Client: The target is a GNAT family N-acetyltransferase from Rhizobium, possibly one domain of it. Enzymes of this family move an acetyl group from acetyl-CoA onto another molecule. Its sequence is: MIVNPGIFVREDESGICGFSAADTRNGSIWALFVDEWHCNRGIGRALLERASTTVKPAGFDSIWLTTDPATRAERLYRRAGWRLIRNQEGELHFERSL

The binder is an 82-residue minibinder, and its starting sequence is: QKSFFLSFNLNLKGQNWSLDFSTKDKKKSKKILRLFAYFVIILTKFMSKEEEEEDEEDEEKVVKIMKKMAQEIKEETKKILQ

Backbone model:
């Protein structure tokens, strides 16, 4: 179920269990939702990888995102090899080379 | 321990909208999943319309609608999390 090239959806028999949305205009991820109860085998990392493979052909050398500190998302980004490049008043900026 | 989490960070004409959270409440997470699945699909359609509009006034109307939707979704999510 892909409505445009920047959106990736994972489903199981109970419906959507995760998605990510990339913005190919600026090389970012603008939405990530992970339901670990239904799709818990690396779905977060898989969604990040799919977003990366969409952004790279658009001409970016890196992909970036922002997130709040001390969240499950922050832990996912760190474990997936993303690097914190900036903290602006509690808004964490992560980046990964493509 | 399993959880639901969401990282939402939308940039519209230089204005950033963010919402980050996690929860272990399966009922609340399903409500939020349904809400965001429809929102993301609808918002993507508006983003495509914004790129097609040549008239600056019509482009601004599309962006305004997207900002209003983003704010409404953020507020509804907070109500669900209470």
């Amino acid at each position: 179920m892909i409505v445009n090239p920047g959106i990736f959806v994972r489903e199981d028999e109970s419906g959507i269990c995760g998605f990510s949305a990339a913005d190919t205009r600026n090389g970012s991820i603008w939405a990530l939702f992970v339901d670990e109860w239904h799709c818990n085998r690396g779905i977060g990392r898989a969604l990040l990888e799919r977003a990366s493979t969409t952004v790279k052909p658009a001409g970016f050398d890196s992909i970036w995102l922002t997130t709040d500190p001390a969240t499950r998302a922050e832990r996912l980004y760190r474990r997936a090899g993303w690097r914190l490049i900036r903290n602006q008043e509690g808004e964490l900026h992560f980046e990964r080379s493509l | 321990q399993k959880s639901f989490f969401l990282s939402f960070n939308l940039n519209l004409k230089g204005q950033n909208w963010s919402l980050d959270f996690s929860t272990k409440d399966k009922k609340k997470s399903k409500k939020i999943l349904r809400l965001f699945a429809y929102f993301v699909i609808i918002l993507t359609k508006f983003m495509s319309k914004e790129e097609e509009e040549e008239d600056e006034e019509d482009e601004e109307k599309v962006v305004k609608i997207m900002k209003k939707m983003a704010q409404e979704i953020k507020e509804e999510t907070k109500k669900i999390l209470q």

How does the starting design sit on the target?

Consultant: It has no dependable predicted pose, so none of its contacts can be trusted yet. The binder itself has two strands followed by a long helix. Every structure and every binding outcome discussed here comes from a computer model's prediction, not from an experiment.

Client: Trial 1 is E50M, in the binder's helix. Suppose it is introduced into the starting design. What happens to binding?

Consultant: Probably little change at all, so the starting design remains the working design. The mutation swaps an acid for a nonpolar side chain, but neither version has a reliable pose, so the contacts can't explain the result.

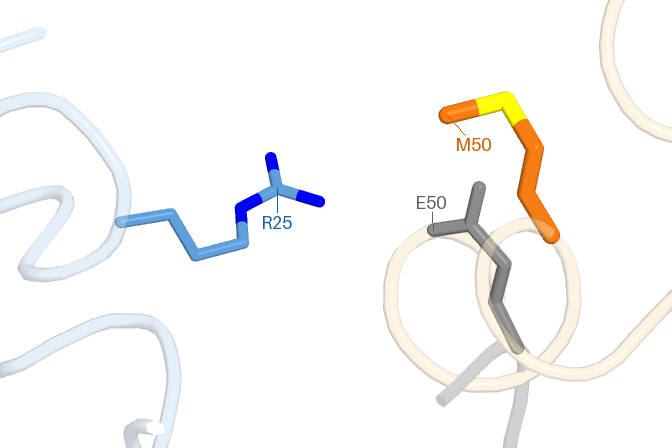
Close-up of E50M, with the old side chain in gray, the new one in orange and target residue R25 in blue. Only one of the repeated predictions is pictured each time, with dashes for its possible hydrogen bonds; only those that persist from model to model count as bonds in the text.

Client: Trial 2 is F4N + K30Y, one mutation on the first strand and one in the helix. Tighter or looser?

Consultant: Neither, really, by the prediction, and the working design stays as it is. N4 is modelled hydrogen bonding to the target's D35 and to the backbone of E36, and resting against D35 and W37. Y30 finds no steady partner. Polar contacts at position 4 are evidently possible, but here they bring no predicted gain.

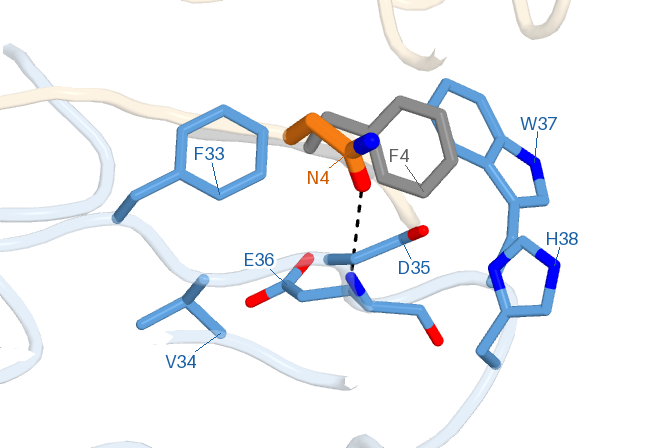
Close-up of F4N, with target residues F33, D35, E36 and W37 among those drawn.

Client: Trial 3 is Q1H, at the binder's very first residue, in a loop. Does it raise binding?

Consultant: It doesn't; predicted binding is flat, and Q1 stays. Histidine brings a ring where glutamine has an amide, but with no trustworthy pose before or after, there is no contact to reason from.

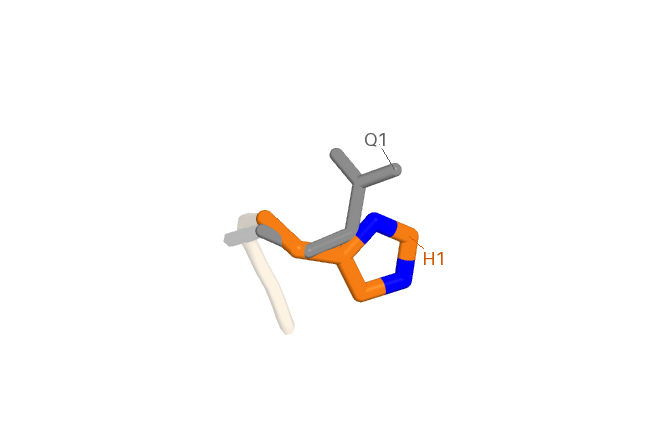
Close-up of Q1H, where no target residue is close enough to be drawn.

Client: Trial 4 returns to the first strand with F4M alone. What would that do?

Consultant: It would likely improve binding, so M4 enters the working design. Where F4 has no reliable placement, M4 is modelled against the target's F33, D35 and W37. A plausible reason is that methionine, nonpolar like phenylalanine but without the rigid ring, settles more easily beside F33 and W37.

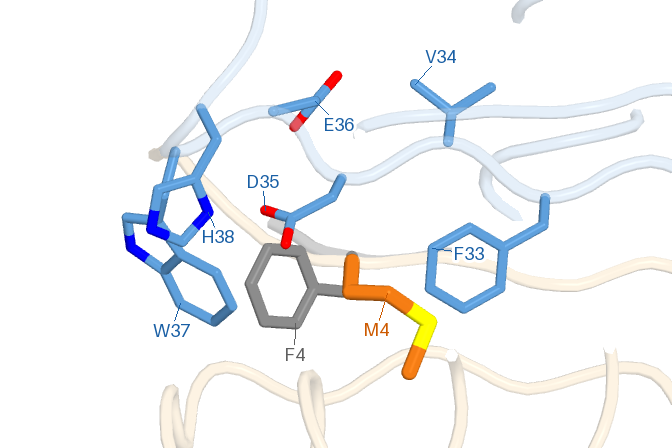
Close-up of F4M, with target residues F33, D35 and W37 among those drawn.

Client: Trial 5 is M4I + D20Y + L33R, touching both strands and the helix. Tighter or looser?

Consultant: Much looser, by the prediction, so all three are dropped. In the working design, M4 lies against F33, D35 and W37. D20 hydrogen bonds to the target's T67 and to the backbone of D68, and L33 sits among I16, F19 and F33. The variant loses its confident pose entirely. With three mutations at once, the blame can't be assigned.

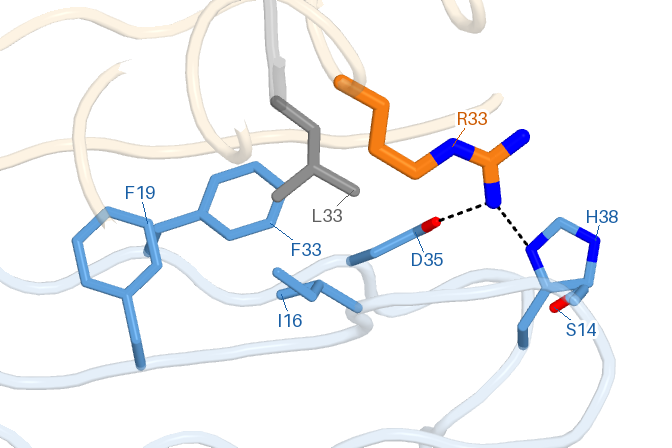
Close-up of L33R, with target residues I16, F19, F33 and D35 among those drawn.

Client: Trial 6 is F5Y + D20Y, one on each strand, with M4 kept. Does the pair raise binding?

Consultant: It does, by the prediction, and both tyrosines are carried forward. Position 5 keeps its backbone pairing with the target's V34 and its contact with R72 and A73, while trading L76 for E36. At position 20, the aspartate gives up its hydrogen bonds to T67 and D68; Y20 instead rests on T71 and bonds to the backbone of R72. One likely benefit is removing an acid that sat close to the acidic D68, though the pair isn't separated.

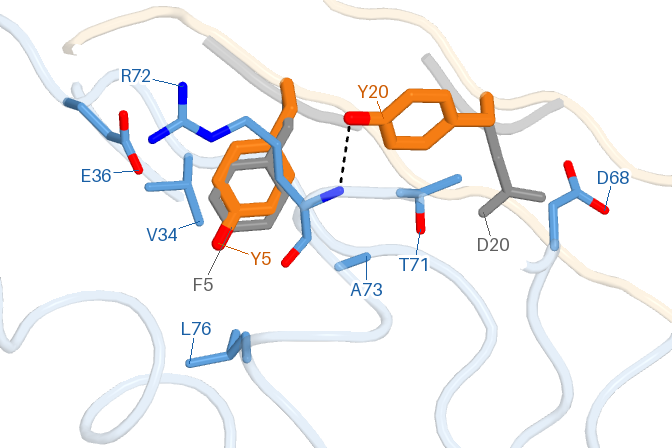
Close-up of F5Y + D20Y, with target residues V34, E36, D68, T71 and R72 among those drawn.

Client: Trial 7 is N16K, on the second strand. Suppose it is made. What follows?

Consultant: Probably little change, so N16 stays. Asparagine hydrogen bonds to the target's E91; lysine forms a salt bridge with the same residue. The opposite charges match well, yet the exchange of one polar partner for another seems to be worth nothing extra here.

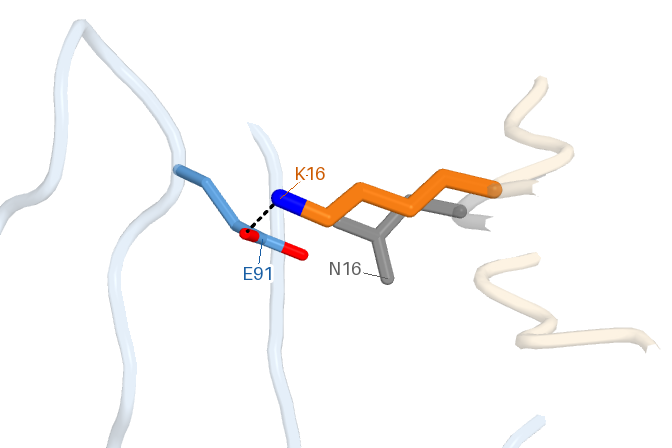
Close-up of N16K, with target residue E91 drawn.

Client: Trial 8 is L6V + S22T + E50Y, covering both strands and the helix. Tighter or looser?

Consultant: Looser, by the prediction, and the working design is unchanged. V6 still touches F33, and position 22 has little contact either way. E50, however, now makes a salt bridge with the target's R25, and Y50 keeps only a marginal contact there. Losing that charge pairing may well matter, but the three mutations aren't tested apart.

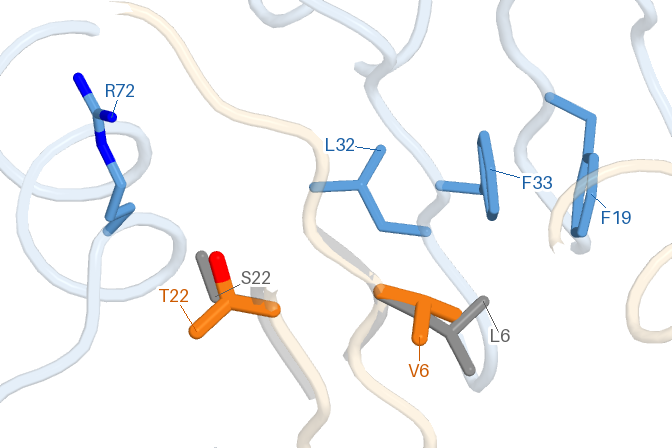
Close-up of L6V and S22T, with target residues F19, L32, F33 and R72 drawn.

Client: Trial 9 is L33W, in the helix. Does it raise binding?

Consultant: It doesn't; the prediction is weaker binding, so L33 stays. Leucine sits against the target's I16, F19 and F33. Tryptophan keeps I16 and F33, adds C17 and a hydrogen bond to the backbone of I16, but loses F19. The large ring may simply be too bulky here, though the contact list alone doesn't settle it.

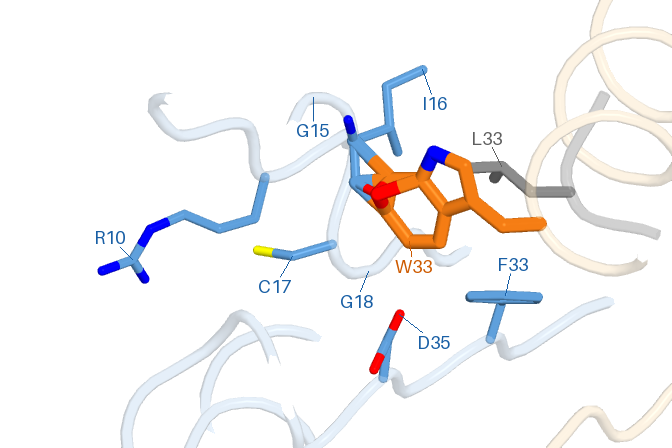
Close-up of L33W, with target residues I16, C17, F33 and D35 among those drawn.

Client: Trial 10 is S29D, near the start of the helix. What would happen?

Consultant: Binding would probably weaken a great deal, and S29 is kept. Serine makes only slight contact with the target's F33 and D35, and D29 makes no steady contact at all. Elsewhere, F8 loses A31, N16 loses its bond to E91 and K24 loses W37. An added negative charge near D35 is a reasonable suspect.

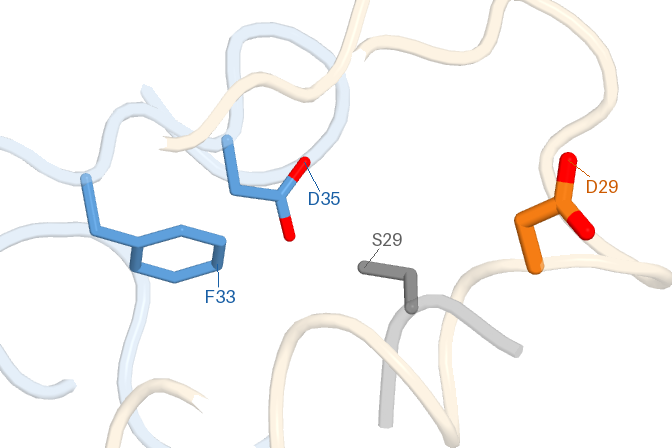
Close-up of S29D, with target residues F33 and D35 drawn.

Client: Trial 11 is M4E, back on the first strand. Tighter or looser?

Consultant: Far looser, by the prediction, so M4 remains. Methionine rests on the target's F33 and D35; with glutamate the confident pose disappears. The likely reason is that an acid suits neither a nonpolar phenylalanine nor a neighboring aspartate.

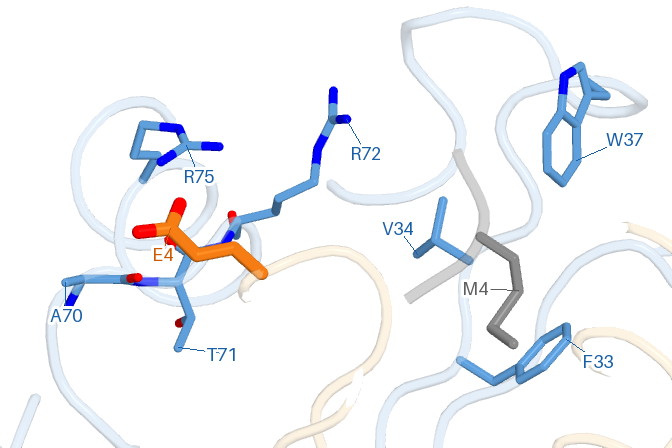
Close-up of M4E laid onto the earlier design's pose, with target residues F33, W37 and R72 among those drawn.

Client: Trial 12 is S7D + L33R + A37L, one on the first strand and two in the helix. Does the set raise binding?

Consultant: It does, by the prediction, and all three join the working design. D7 keeps the backbone pairing with the target's L32 and the hydrogen bond to T67, and adds Y77 and A73. R33 gives up F19 but bonds to the backbone of I16. L37 packs on F19, which A37 hardly reaches. The larger nonpolar side chain at 37 probably helps cover F19, but no single mutation can claim the gain.

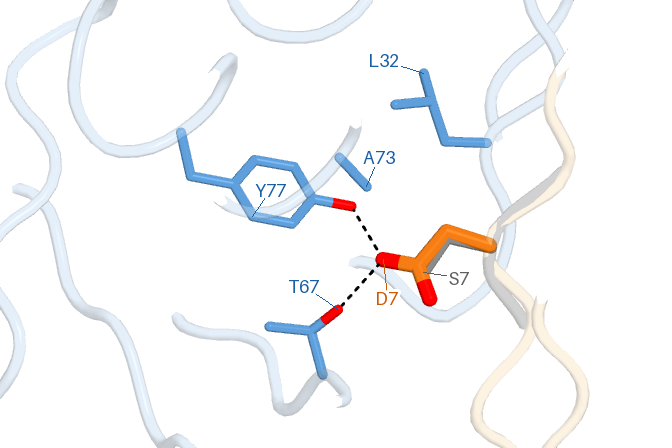
Close-up of S7D, with target residues L32, T67, A73 and Y77 drawn.

Client: Trial 13 is D25V, in the loop before the helix. What does it do?

Consultant: Probably almost nothing, so D25 stays. Either side chain only grazes the target's W37. R33 gains a salt bridge with D35 in this model, yet the predicted ranking doesn't move.

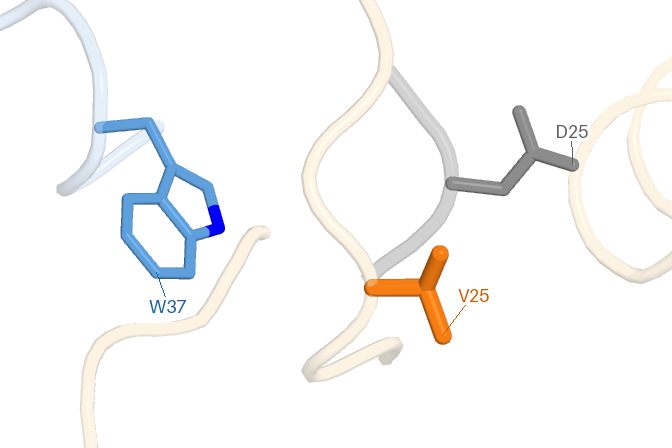
Close-up of D25V, with target residue W37 drawn.

Client: Trial 14 is W17I + D25E, on the second strand and in that same loop. Tighter or looser?

Consultant: Tighter, by the prediction, and both are carried forward. The contacts don't explain why: position 17 has no steady target contact before or after, and E25 only grazes W37, as D25 does. Elsewhere, L6 reaches F19 and R33 reaches D35, while M47 loses R25.

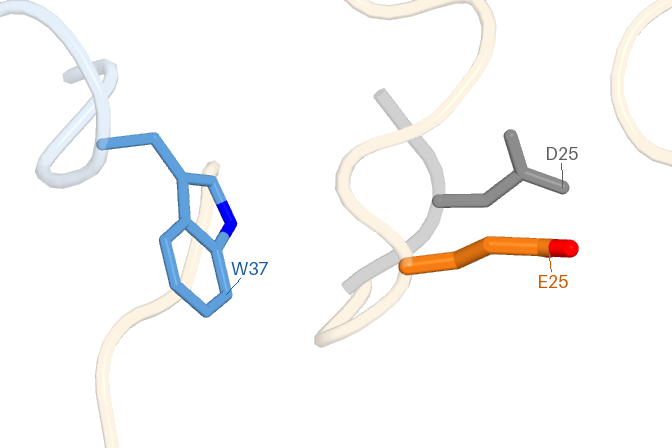
Close-up of D25E, with target residue W37 drawn.

Client: Trial 15 is D7E, on the first strand. Does a longer acid raise binding?

Consultant: It doesn't; it is predicted to lower it, so D7 stays. Glutamate keeps the pairing with L32 and the hydrogen bonds to T67 and Y77, but trades A73 for T67 in its packing. V40 also loses I7. The charge is the same, so the extra length is the likely problem.

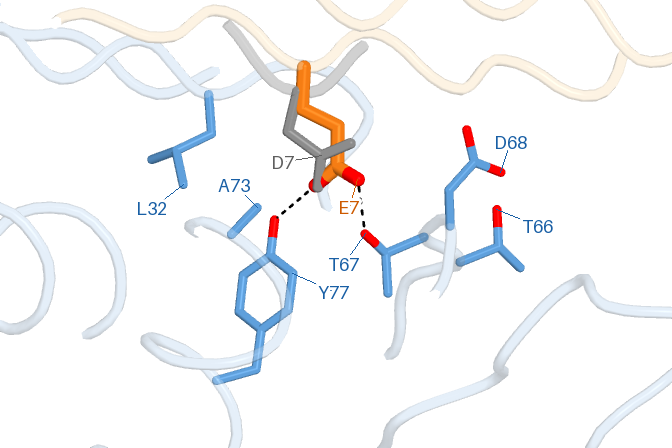
Close-up of D7E, with target residues L32, T67, A73 and Y77 among those drawn.

Client: Trial 16 is K30Q + F36D + T44I, all in the helix. Suppose they go in together.

Consultant: Binding would probably weaken severely, and none is kept. F36 packs on the target's F19 and F33, whereas K30 and T44 make only slight contacts. The variant has no confident pose. Placing an acid against two phenylalanines is the likeliest cause, though the trial doesn't isolate it.

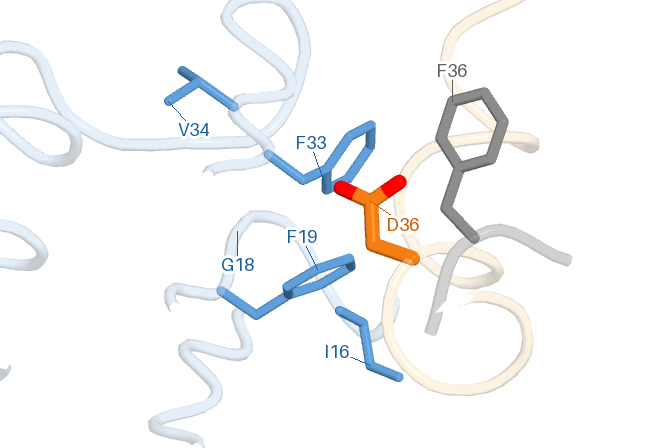
Close-up of F36D laid onto the earlier design's pose, with target residues I16, F19 and F33 among those drawn.

Client: Trial 17 is F8I, on the first strand. Tighter or looser?

Consultant: Tighter, by the prediction, so I8 enters the working design. Phenylalanine packs on the target's W30; isoleucine packs on A31 instead, and V40 now reaches A31 too. The smaller nonpolar side chain probably fits better beside that small alanine.

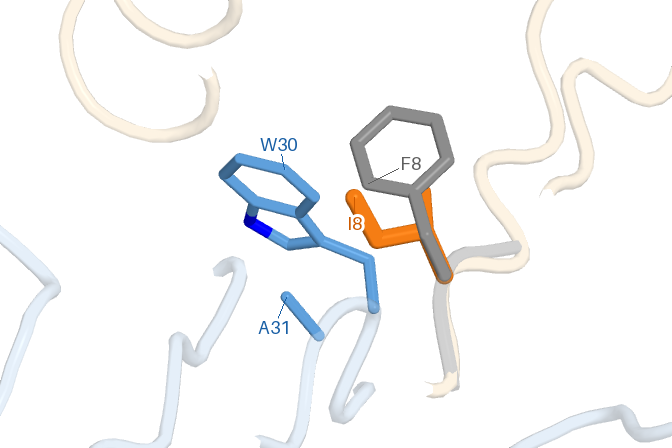
Close-up of F8I, with target residues W30 and A31 drawn.

Client: Which design is best overall, then?

Consultant: The one that includes F8I. It is predicted to bind far better than the start, with a confident interface, and its sequence is: QKSMYLDINLNLKGQNISLYFSTKEKKKSKKIRRLFLYFVIILTKFMSKEEEEEDEEDEEKVVKIMKKMAQEIKEETKKILQ

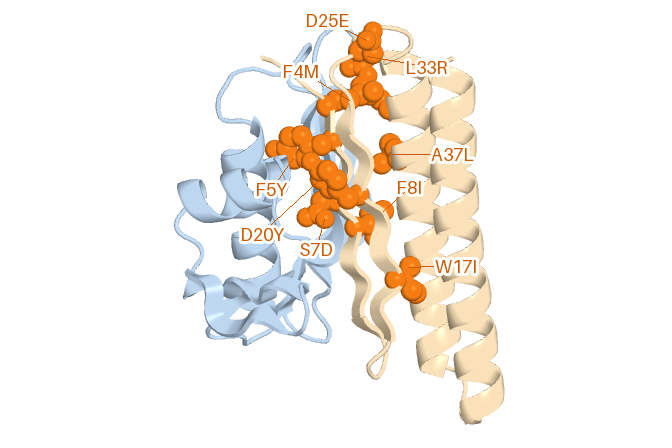
The whole final complex, with the target in pale blue, the binder in pale orange and the side chains that differ from the start as orange spheres.

Client: What does this target want from a binder?

Consultant: The predictions favor a first strand that pairs, backbone to backbone, with the target's V34, L32 and W30 through binder positions 5, 7 and 9. Along it, position 4 favors methionine beside F33 and D35; glutamate there is strongly disfavored, and isoleucine appears only in a failed triple. Position 7 favors a short acid that reaches T67 and Y77, since glutamate fares worse. Position 8 favors isoleucine over phenylalanine.

The helix should offer nonpolar side chains to F19, F33 and W30: F36, L37, V40 and L43 do this in the final model. Arginine at 33 can pair with D35, but it arrives with other mutations, so its own value is unproven; tryptophan there is disfavored. Tyrosines at 5 and 20 also look favorable, but only as a pair. Near R25, an acid such as E51 suits the positive charge.

Avoid new acids near D35, as at position 29, or against the F19 and F33 surface, where F36D is the chief suspect. Positions 16 and 25 look tolerant, so changes there are less likely to repay the effort.